Recognition of a YcfA family protein by a designed nanobody

The surface covered by the binder lay on a YcfA family protein from Paenibacillus. It ran from a helix near the start of the target chain, through a short loop, onto a strand, and it also took in a second loop and the end of the chain. The binder was a nanobody of 119 residues, with the three recognition loops CDR1, CDR2 and CDR3.

Target sequence: MPSSGITTGELIRKLLDAECQHIGSKGSHRYFEHAVLPGEKIPVPHAAQLSAKGKDASYIVEKNVKKFLKKIEKAKKLV

Starting nanobody sequence: QVQLVESGGGLVQPGGSLRLSCAASGSIVSIYTVGWYRQAPGEQRESVASMLRSGFILYADSVKGRFTISRDNAKNTVALQMNSLKPEDTAVYYCHAIRQTFDSRTNYWGQGTQVTVSS

Modelled complex:
């Protein structure tokens, strides 16, 4: 479902709750990784960038975070 | 702000065992991940074992079934039991911890302890 108004802070909290680690920033994005997915990174735009891109951009970023979280859970089962 | 001190390294014959210990002190409340890395001469430092805050454990493929990471919260220590040691395990072993806040991450490293597996 689209998540109109989701903030960067909420997306980051979802990643941190799943034990992802903040590895740095590049440009207008923060990058996160998880130990179970070596070499894979997920960018999270700044809140201002999400606002500037409107509802569809917020939905796309949230969708990517959910997909990354699902990938983490699948990888944990294979360990 | 977080100090990590390793112990338990040494010289052992192939097939032998060693137990490494890491004592943590300082501001440990926000520690997210603890673990062990190793570095052989001329090589990059590589992850050996890590334990997430939840207790989820990851091992390098090369040590699975031989090494066991454990944590003692009462003593603020992390241990690595190393069994069936091979010459390829020879390296300096480092205790590692990650403190993480909302948008920052800090890595902490011990001084390292030498493990040498040689006949």
């Amino acid at each position: 479902m689209p998540s109109s108004g989701i903030t960067t802070g909420e997306l980051i909290r979802k990643l941190l709750d799943a034990e992802c680690q903040h590895i740095g920033s590049k440009g207008s994005h923060r990058y996160f990784e998880h130990a179970v997915l070596p070499g894979e990174k997920i960018p999270v735009p700044h809140a201002a960038q999400l606002s500037a891109k409107g509802k569809d951009a917020s939905y796309i970023v949230e969708k990517n975070v959910k997909k990354f979280l699902k990938k983490i859970e699948k990888a944990k089962k294979l360990v | 702000q977080v100090q990590l001190v390793e112990s338990g390294g040494g010289l052992v014959q192939p097939g032998g065992s060693l137990r490494l210990s890491c004592a943590a002190s300082g501001s440990i409340v926000s520690i997210y991940t603890v673990g062990w890395y190793r570095q052989a001469p001329g090589e990059q430092r590589e992850s050996v074992a890590s334990m997430l805050r939840s207790g989820f454990i990851l091992y390098a493929d090369s040590v699975k079934g031989r090494f066991t990471i454990s944590r003692d919260n009462a003593k603020n220590t992390v241990a690595l039991q190393m069994n069936s040691l091979k010459p390829e395990d020879t390296a300096v072993y480092y205790c590692h911890a990650i403190r993480q806040t909302f948008d920052s991450r800090t890595n902490y490293w011990g001084q390292g302890t030498q493990v040498t597996v040689s006949s």

All structures and outcomes here came from computation rather than measurement. Residues are numbered sequentially along each chain, not by an antibody scheme. Each round altered the best design so far, called the template.

In the starting model, Leu52, Arg53 and Ser54 of CDR2 gathered around target Glu19 in the short loop. Binder Phe56 and Leu58 covered a largely nonpolar patch formed by target Ala35, Val36, Lys76 and Val79. CDR3 reached the early helix through Phe102 and lay along target Gln21, His22 and Ile23 in the strand, while Thr33 of CDR1 formed a hydrogen bond with Gln21.

Round 1 introduced Arg105Ser in CDR3, and with it in place the binder was predicted to outperform the starting design. The arginine had rested against target Gln21, His22 and Ile23 and formed a salt bridge with target Glu33. Serine instead made a hydrogen bond to the backbone of His22. Binder Phe102 gained contact with target Arg13, while binder Thr33 and Asp103 lost their hydrogen bonds to the strand. A short polar side chain able to reach the strand's backbone apparently suited this site better than a long charged one. The variant became the template.

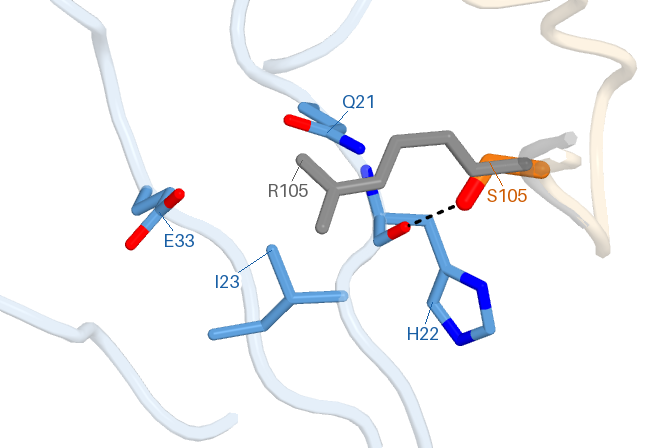
Arg105Ser beside target Gln21, His22, Ile23 and Glu33, with the old side chain in gray, the new one in orange and target residues in blue. Dashes in these pictures mark polar contacts in a single prediction; the description keeps to bonds found in a majority of the models.

Round 2 combined Leu58Pro, Thr101Tyr, Phe102Trp and Ser104Ile, which in our computational screen were predicted to weaken binding greatly. Leu58 had covered target Ala35, Val36 and Val79, and Phe102 had lain against target Ile12, Arg13 and Leu16. Thr101 and Ser104 had only grazed the target. The variant could not be placed reliably, so its contacts were unknown. Proline may have distorted CDR2, or the larger side chains may have crowded CDR3, but no single cause could be isolated.

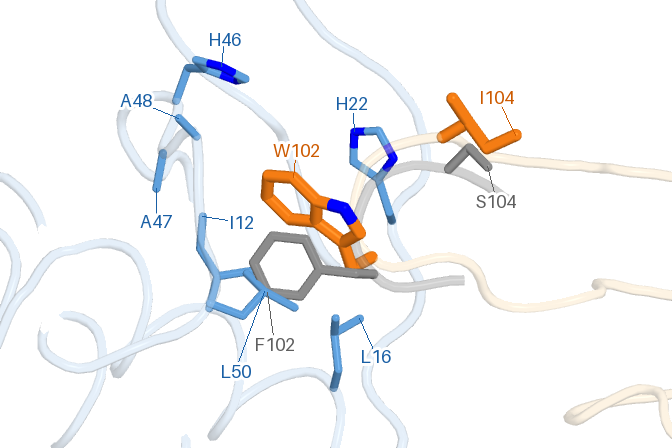
Phe102Trp and Ser104Ile with target Ile12, Leu16, His22 and nearby residues.

Round 3 tested Phe56Glu, and our model suggested that it severely hindered recognition of the target. The phenyl ring had rested on target Lys76 and Val79, and with glutamate no dependable binding orientation emerged. Although glutamate can pair with lysine, a lysine also offers a long hydrocarbon stem. That stem and the valine probably made a surface better suited to a nonpolar ring than to a carboxylate, which is costly to remove from water.

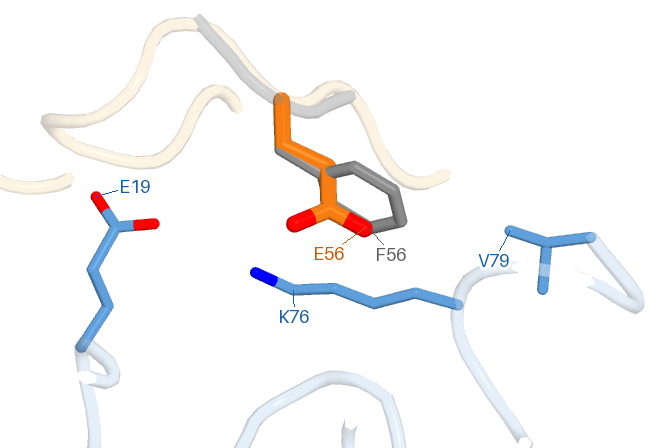
Phe56Glu, overlaid on the template's pose, with target Glu19, Lys76 and Val79.

With Tyr32Glu, Leu52Val, Phe56Tyr and Asp103Glu in place in round 4, the binder was predicted to fall far below the template. Leu52 had contacted target Glu19 and Phe56 the nonpolar patch, whereas Tyr32 and Asp103 had made only marginal contact. The new complex was too uncertain to interpret. An added acid near Glu19, a shorter side chain at 52 and a hydroxyl on the ring at 56 were all plausible liabilities.

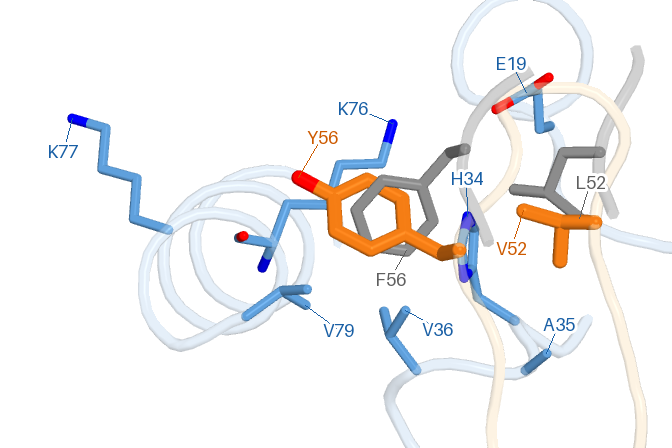
Phe56Tyr and Leu52Val among target residues including Glu19, Val36, Lys76 and Val79.

In round 5, Tyr32Leu in CDR1 was predicted to strengthen binding. Tyrosine had merely brushed target Leu16 and Cys20, whereas leucine settled against target Glu19 and Gln21. Binder Ser105 also came to rest on Gln21. Glutamate and glutamine carry methylene groups beneath their polar tips, and a branched aliphatic side chain may have fitted against these more readily than a broad ring. Leu32 was carried forward.

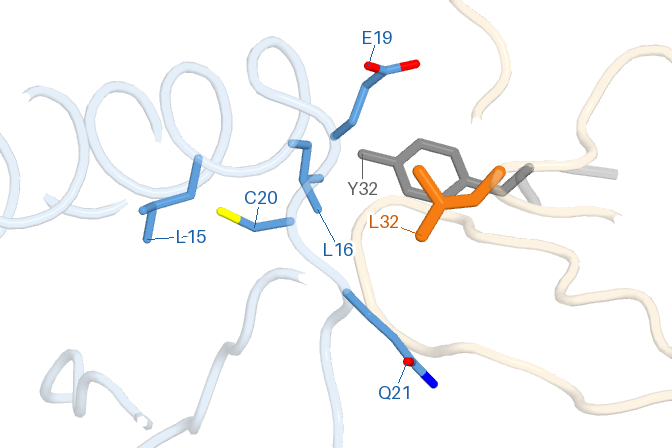
Tyr32Leu with target Leu15, Leu16, Glu19, Cys20 and Gln21.

For round 6, our model suggested that Gln100Phe in CDR3 greatly impaired recognition. Glutamine had lain against target Leu16, Gln21 and His22 and formed a hydrogen bond with the His22 backbone. Phenylalanine kept Leu16 and reached target Glu19 but left the strand. Binder Leu32 lost its contacts with Glu19 and Gln21, and binder Phe102 parted from target Ile12. New hydrogen bonds from binder Thr33 to Glu19 and binder Asn107 to Gln21 did not compensate. The glutamine amide seemed to secure CDR3 to the strand in a way that a phenyl ring could not.

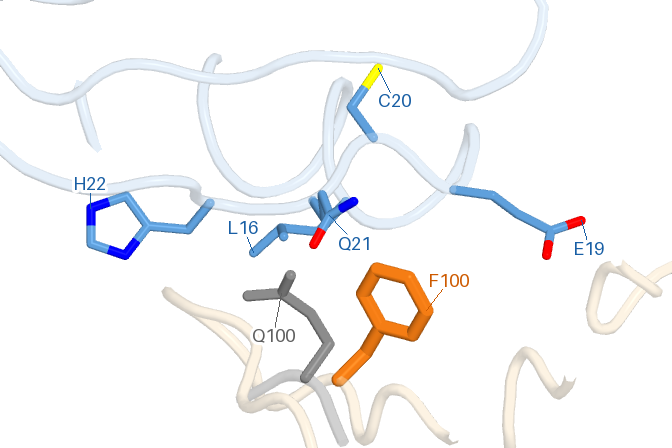
Gln100Phe with target Leu16 and Glu19 through His22.

With Leu58Phe in place in round 7, the binder was expected to underperform the template by a wide margin. Leucine had spanned target Ala35, Val36 and Val79, but phenylalanine retained only Ala35, and binder Gln100 no longer rested on target His22. Both side chains are hydrophobic, so the difference probably lay in shape, with the rigid ring unable to reach the valines as leucine had.

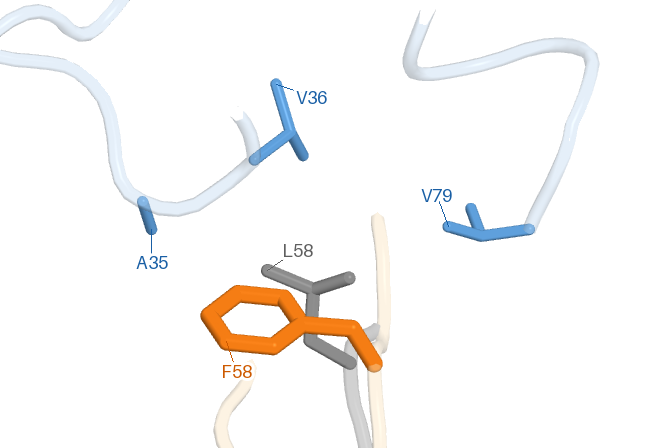
Leu58Phe with target Ala35, Val36 and Val79.

Round 8 brought together Val34Met, Ile57Ala, Arg99Leu and Ser104Gly, which in our screen were predicted to strengthen binding. Ser104 had scarcely met target His22, whereas Gly104 formed a hydrogen bond to it through the binder backbone. Ala57 gained a light touch on target Val79, and positions 34 and 99 had no persistent target contact before or after. Glycine's flexibility may have helped CDR3 approach the strand, but the gain could equally have arisen within the nanobody. All four substitutions entered the template.

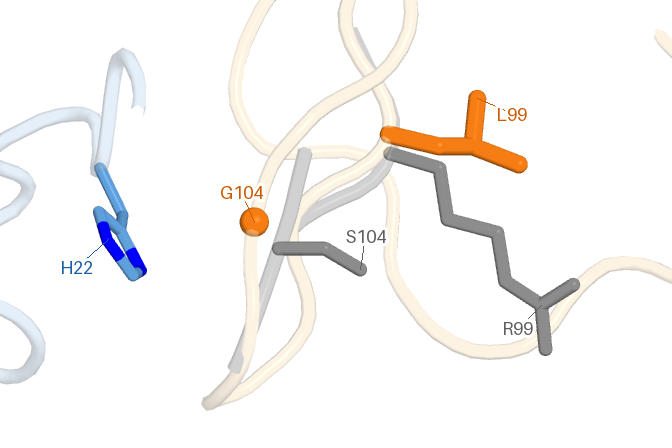
Ser104Gly and Arg99Leu with target His22.

In round 9, our model suggested that Leu32Phe hindered recognition. Phenylalanine kept leucine's contacts with target Glu19 and Gln21 and added target Cys20, so the contacts alone did not explain the decline. Taken with the earlier tyrosine, the result implied that this site preferred leucine's shape to an aromatic ring.

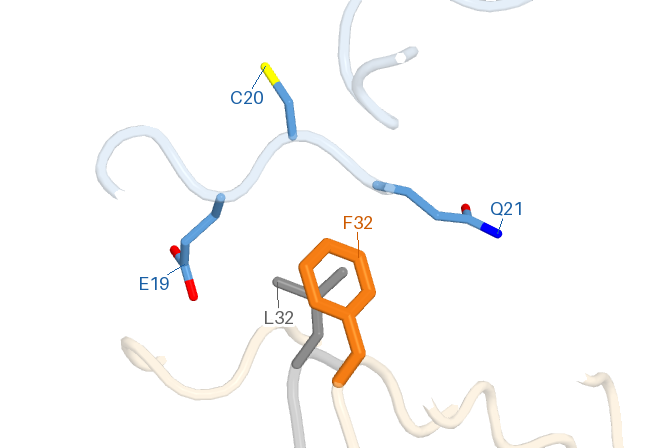
Leu32Phe with target Glu19, Cys20 and Gln21.

With Ser105Gly in place in round 10, the binder was predicted to underperform the template. By this stage serine lay against target Gln21 and formed hydrogen bonds with it and with the backbone of target His22. Glycine preserved only the bond between the two backbones. Binder Gln100 also lost its hold on Gln21 and His22. Small size was therefore unlikely to be serine's whole advantage, and its hydroxyl appeared to support a wider polar network.

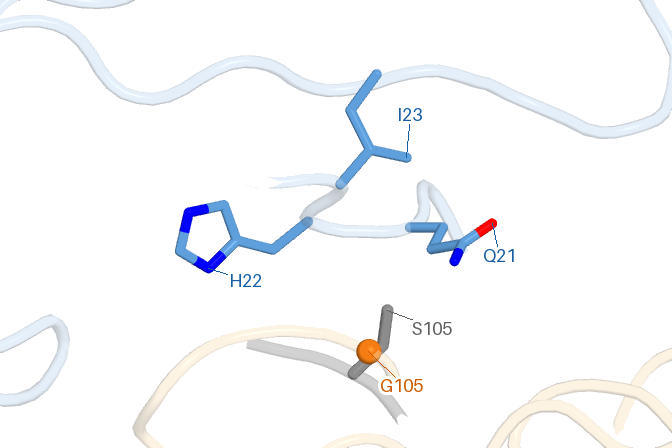
Ser105Gly with target Gln21, His22 and Ile23.

In round 11, Gly104Arg was predicted to leave binding essentially unchanged. The backbone hydrogen bond to target His22 gave way to a glancing contact, and binder Gln100 ceased to pack against that residue. Tolerance of so large a replacement suggested that neither glycine nor its hydrogen bond was essential, which cautioned against crediting it for round 8. The template kept Gly104.

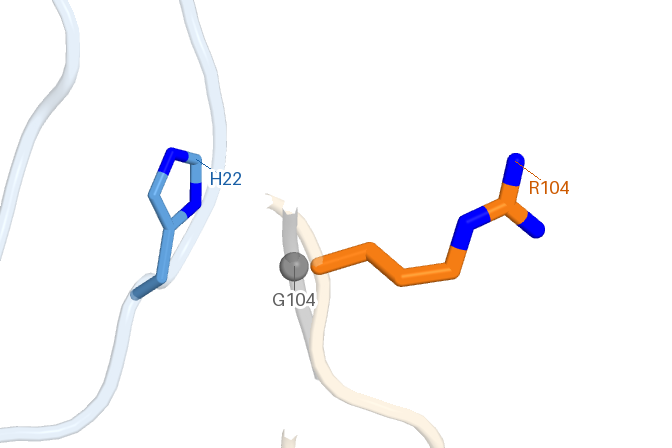
Gly104Arg with target His22.

For round 12, our model suggested that Phe102His had little effect on recognition. Phenylalanine had leaned on target Ile12 and used its backbone to form a hydrogen bond with target His22, while histidine only skimmed His22. The contacts did not explain why these losses were tolerated, though they may simply have contributed little. Phe102 was retained.

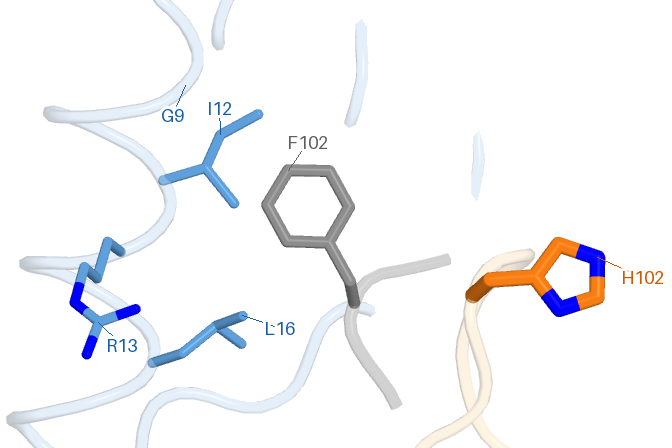
Phe102His with target Gly9, Ile12, Arg13 and Leu16.

With Leu32Tyr, Phe56Glu, Asp103Asn and Gly104Ser in place in round 13, the binder was predicted to fare far worse than the template. Leu32 had rested on target Glu19 and Gln21, and Phe56 on target Val36, Lys76 and Val79, while the backbones at 103 and 104 had bonded to target His22. No trustworthy arrangement was found for the variant. Phe56Glu was the leading suspect, given its effect alone, although the set also reversed the favorable substitution at 32.

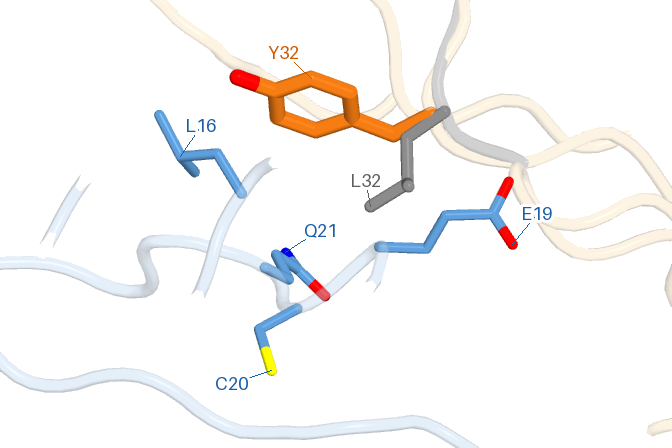
Leu32Tyr, overlaid on the template's pose, with target Leu16, Glu19, Cys20 and Gln21.

Round 14 combined Arg53Pro, Phe56Leu, Ala57Thr and Ile98Leu, and our screen predicted much weaker binding. The backbone of Arg53 had formed a hydrogen bond with target Glu19, Phe56 had covered the nonpolar patch with Ala57 at its edge, and Ile98 had touched target Gln21. The variant's placement remained unresolved. Proline has no backbone amide hydrogen to donate, and leucine offers less surface than phenylalanine, so either could have loosened CDR2.

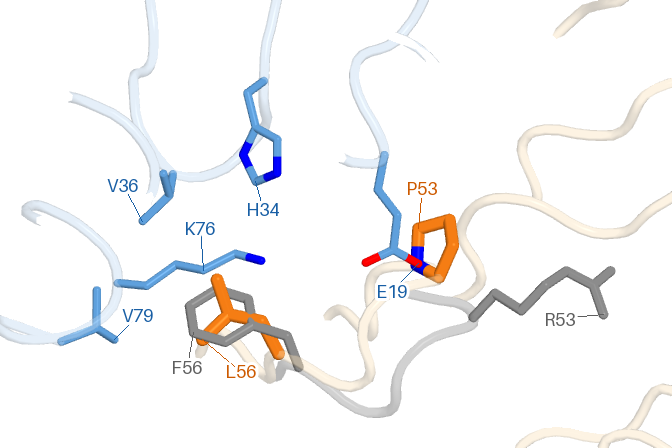
Phe56Leu and Arg53Pro, overlaid on the template's pose, with target Glu19, His34, Val36, Lys76 and Val79.

In round 15, our model suggested that Ser54Gly, Phe56Leu, Leu58Ile and Ser105Glu together sharply hindered recognition. The set removed the serines that had bonded to target Glu19 and to the strand, and it reshaped both side chains on the nonpolar patch. No replacement contacts could be assigned with confidence, and the loss may have been spread across all these sites.

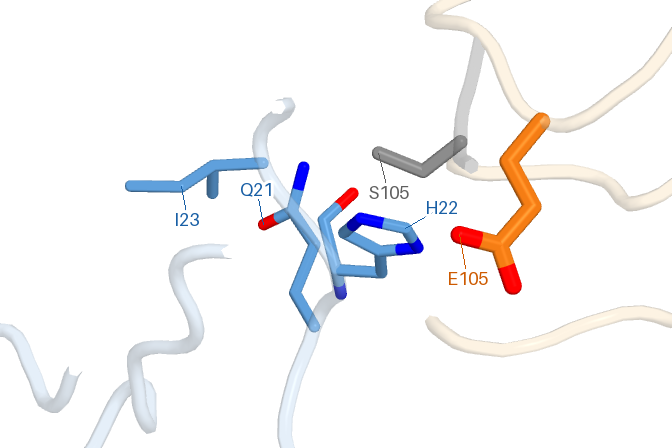
Ser105Glu, overlaid on the template's pose, with target Gln21, His22 and Ile23.

With Leu52Phe, Phe56Glu, Leu58Val and Ser105Thr in place in round 16, the binder was expected to trail the template badly. The original residues had engaged target Glu19, the nonpolar patch and the strand, but the variant had no well-defined position on the target. Glutamate at 56 might have sufficed to cause this, so the round said little about whether threonine could supply the hydroxyl at 105.

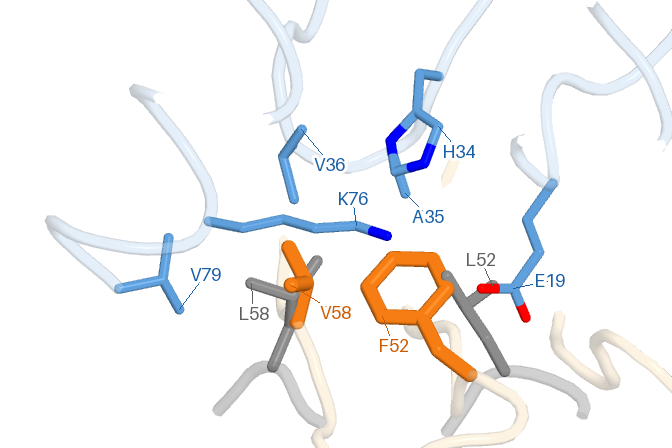
Leu52Phe and Leu58Val with target Glu19, His34, Ala35, Val36, Lys76 and Val79.

In round 17, Leu32Gln, Ser54Asn, Phe56Tyr and Ser105Asp were predicted to weaken binding greatly. The nonpolar side chains at 32 and 56 became more polar, and the serines facing target Glu19 and His22 became larger. The modelled complex was too doubtful to show new contacts. Aspartate normally cannot donate a hydrogen bond as serine does, which may have mattered at the strand, but its effect could not be separated from the others.

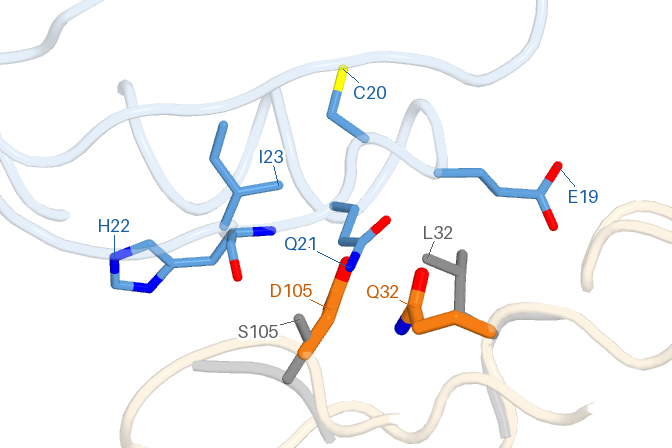
Ser105Asp and Leu32Gln, overlaid on the template's pose, with target Glu19 through Ile23.

The best design overall was the template established in round 8, carrying Tyr32Leu, Val34Met, Ile57Ala, Arg99Leu, Ser104Gly and Arg105Ser. It was predicted to bind far better than the starting nanobody, and its interface was modelled with confidence.

Final nanobody sequence: QVQLVESGGGLVQPGGSLRLSCAASGSIVSILTMGWYRQAPGEQRESVASMLRSGFALYADSVKGRFTISRDNAKNTVALQMNSLKPEDTAVYYCHAILQTFDGSTNYWGQGTQVTVSS

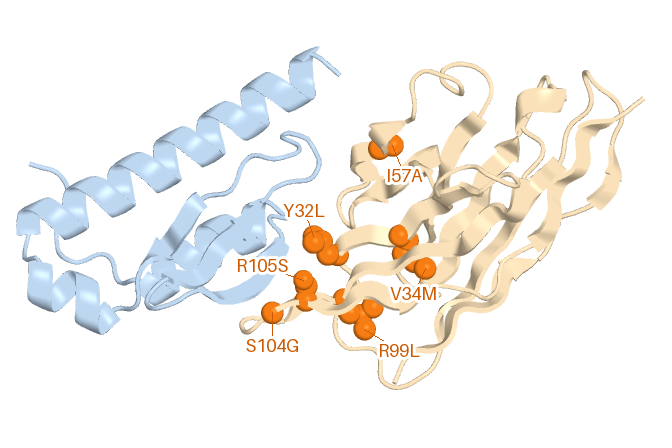
The whole final complex, with the target in pale blue, the binder in pale orange and the side chains that differ from the start as orange spheres.

The predictions favored a binder that joined well-fitted nonpolar packing to hydrogen bonding along the target strand. On the patch formed by target Ala35, Val36, Lys76 and Val79, they favored phenylalanine at binder position 56 and leucine at 58. Against target Gln21 and His22, they favored neutral polar side chains, glutamine at 100 and serine at 105, accompanied by hydrogen bonds from the CDR3 backbone. Leucine was preferred at 32, against target Glu19 and Gln21. Binder Leu52, Ser54 and the Arg53 backbone also engaged Glu19, although none was tested alone, while positions 102 and 104 tolerated histidine and arginine, respectively.

The predictions argued against an acid at binder position 56, an aromatic ring at 32, 58 or 100, and arginine or glycine in place of the serine at 105. Every combination that altered Phe56 or Leu58 was also predicted to bind far more weakly, which made that pair a prudent one to preserve.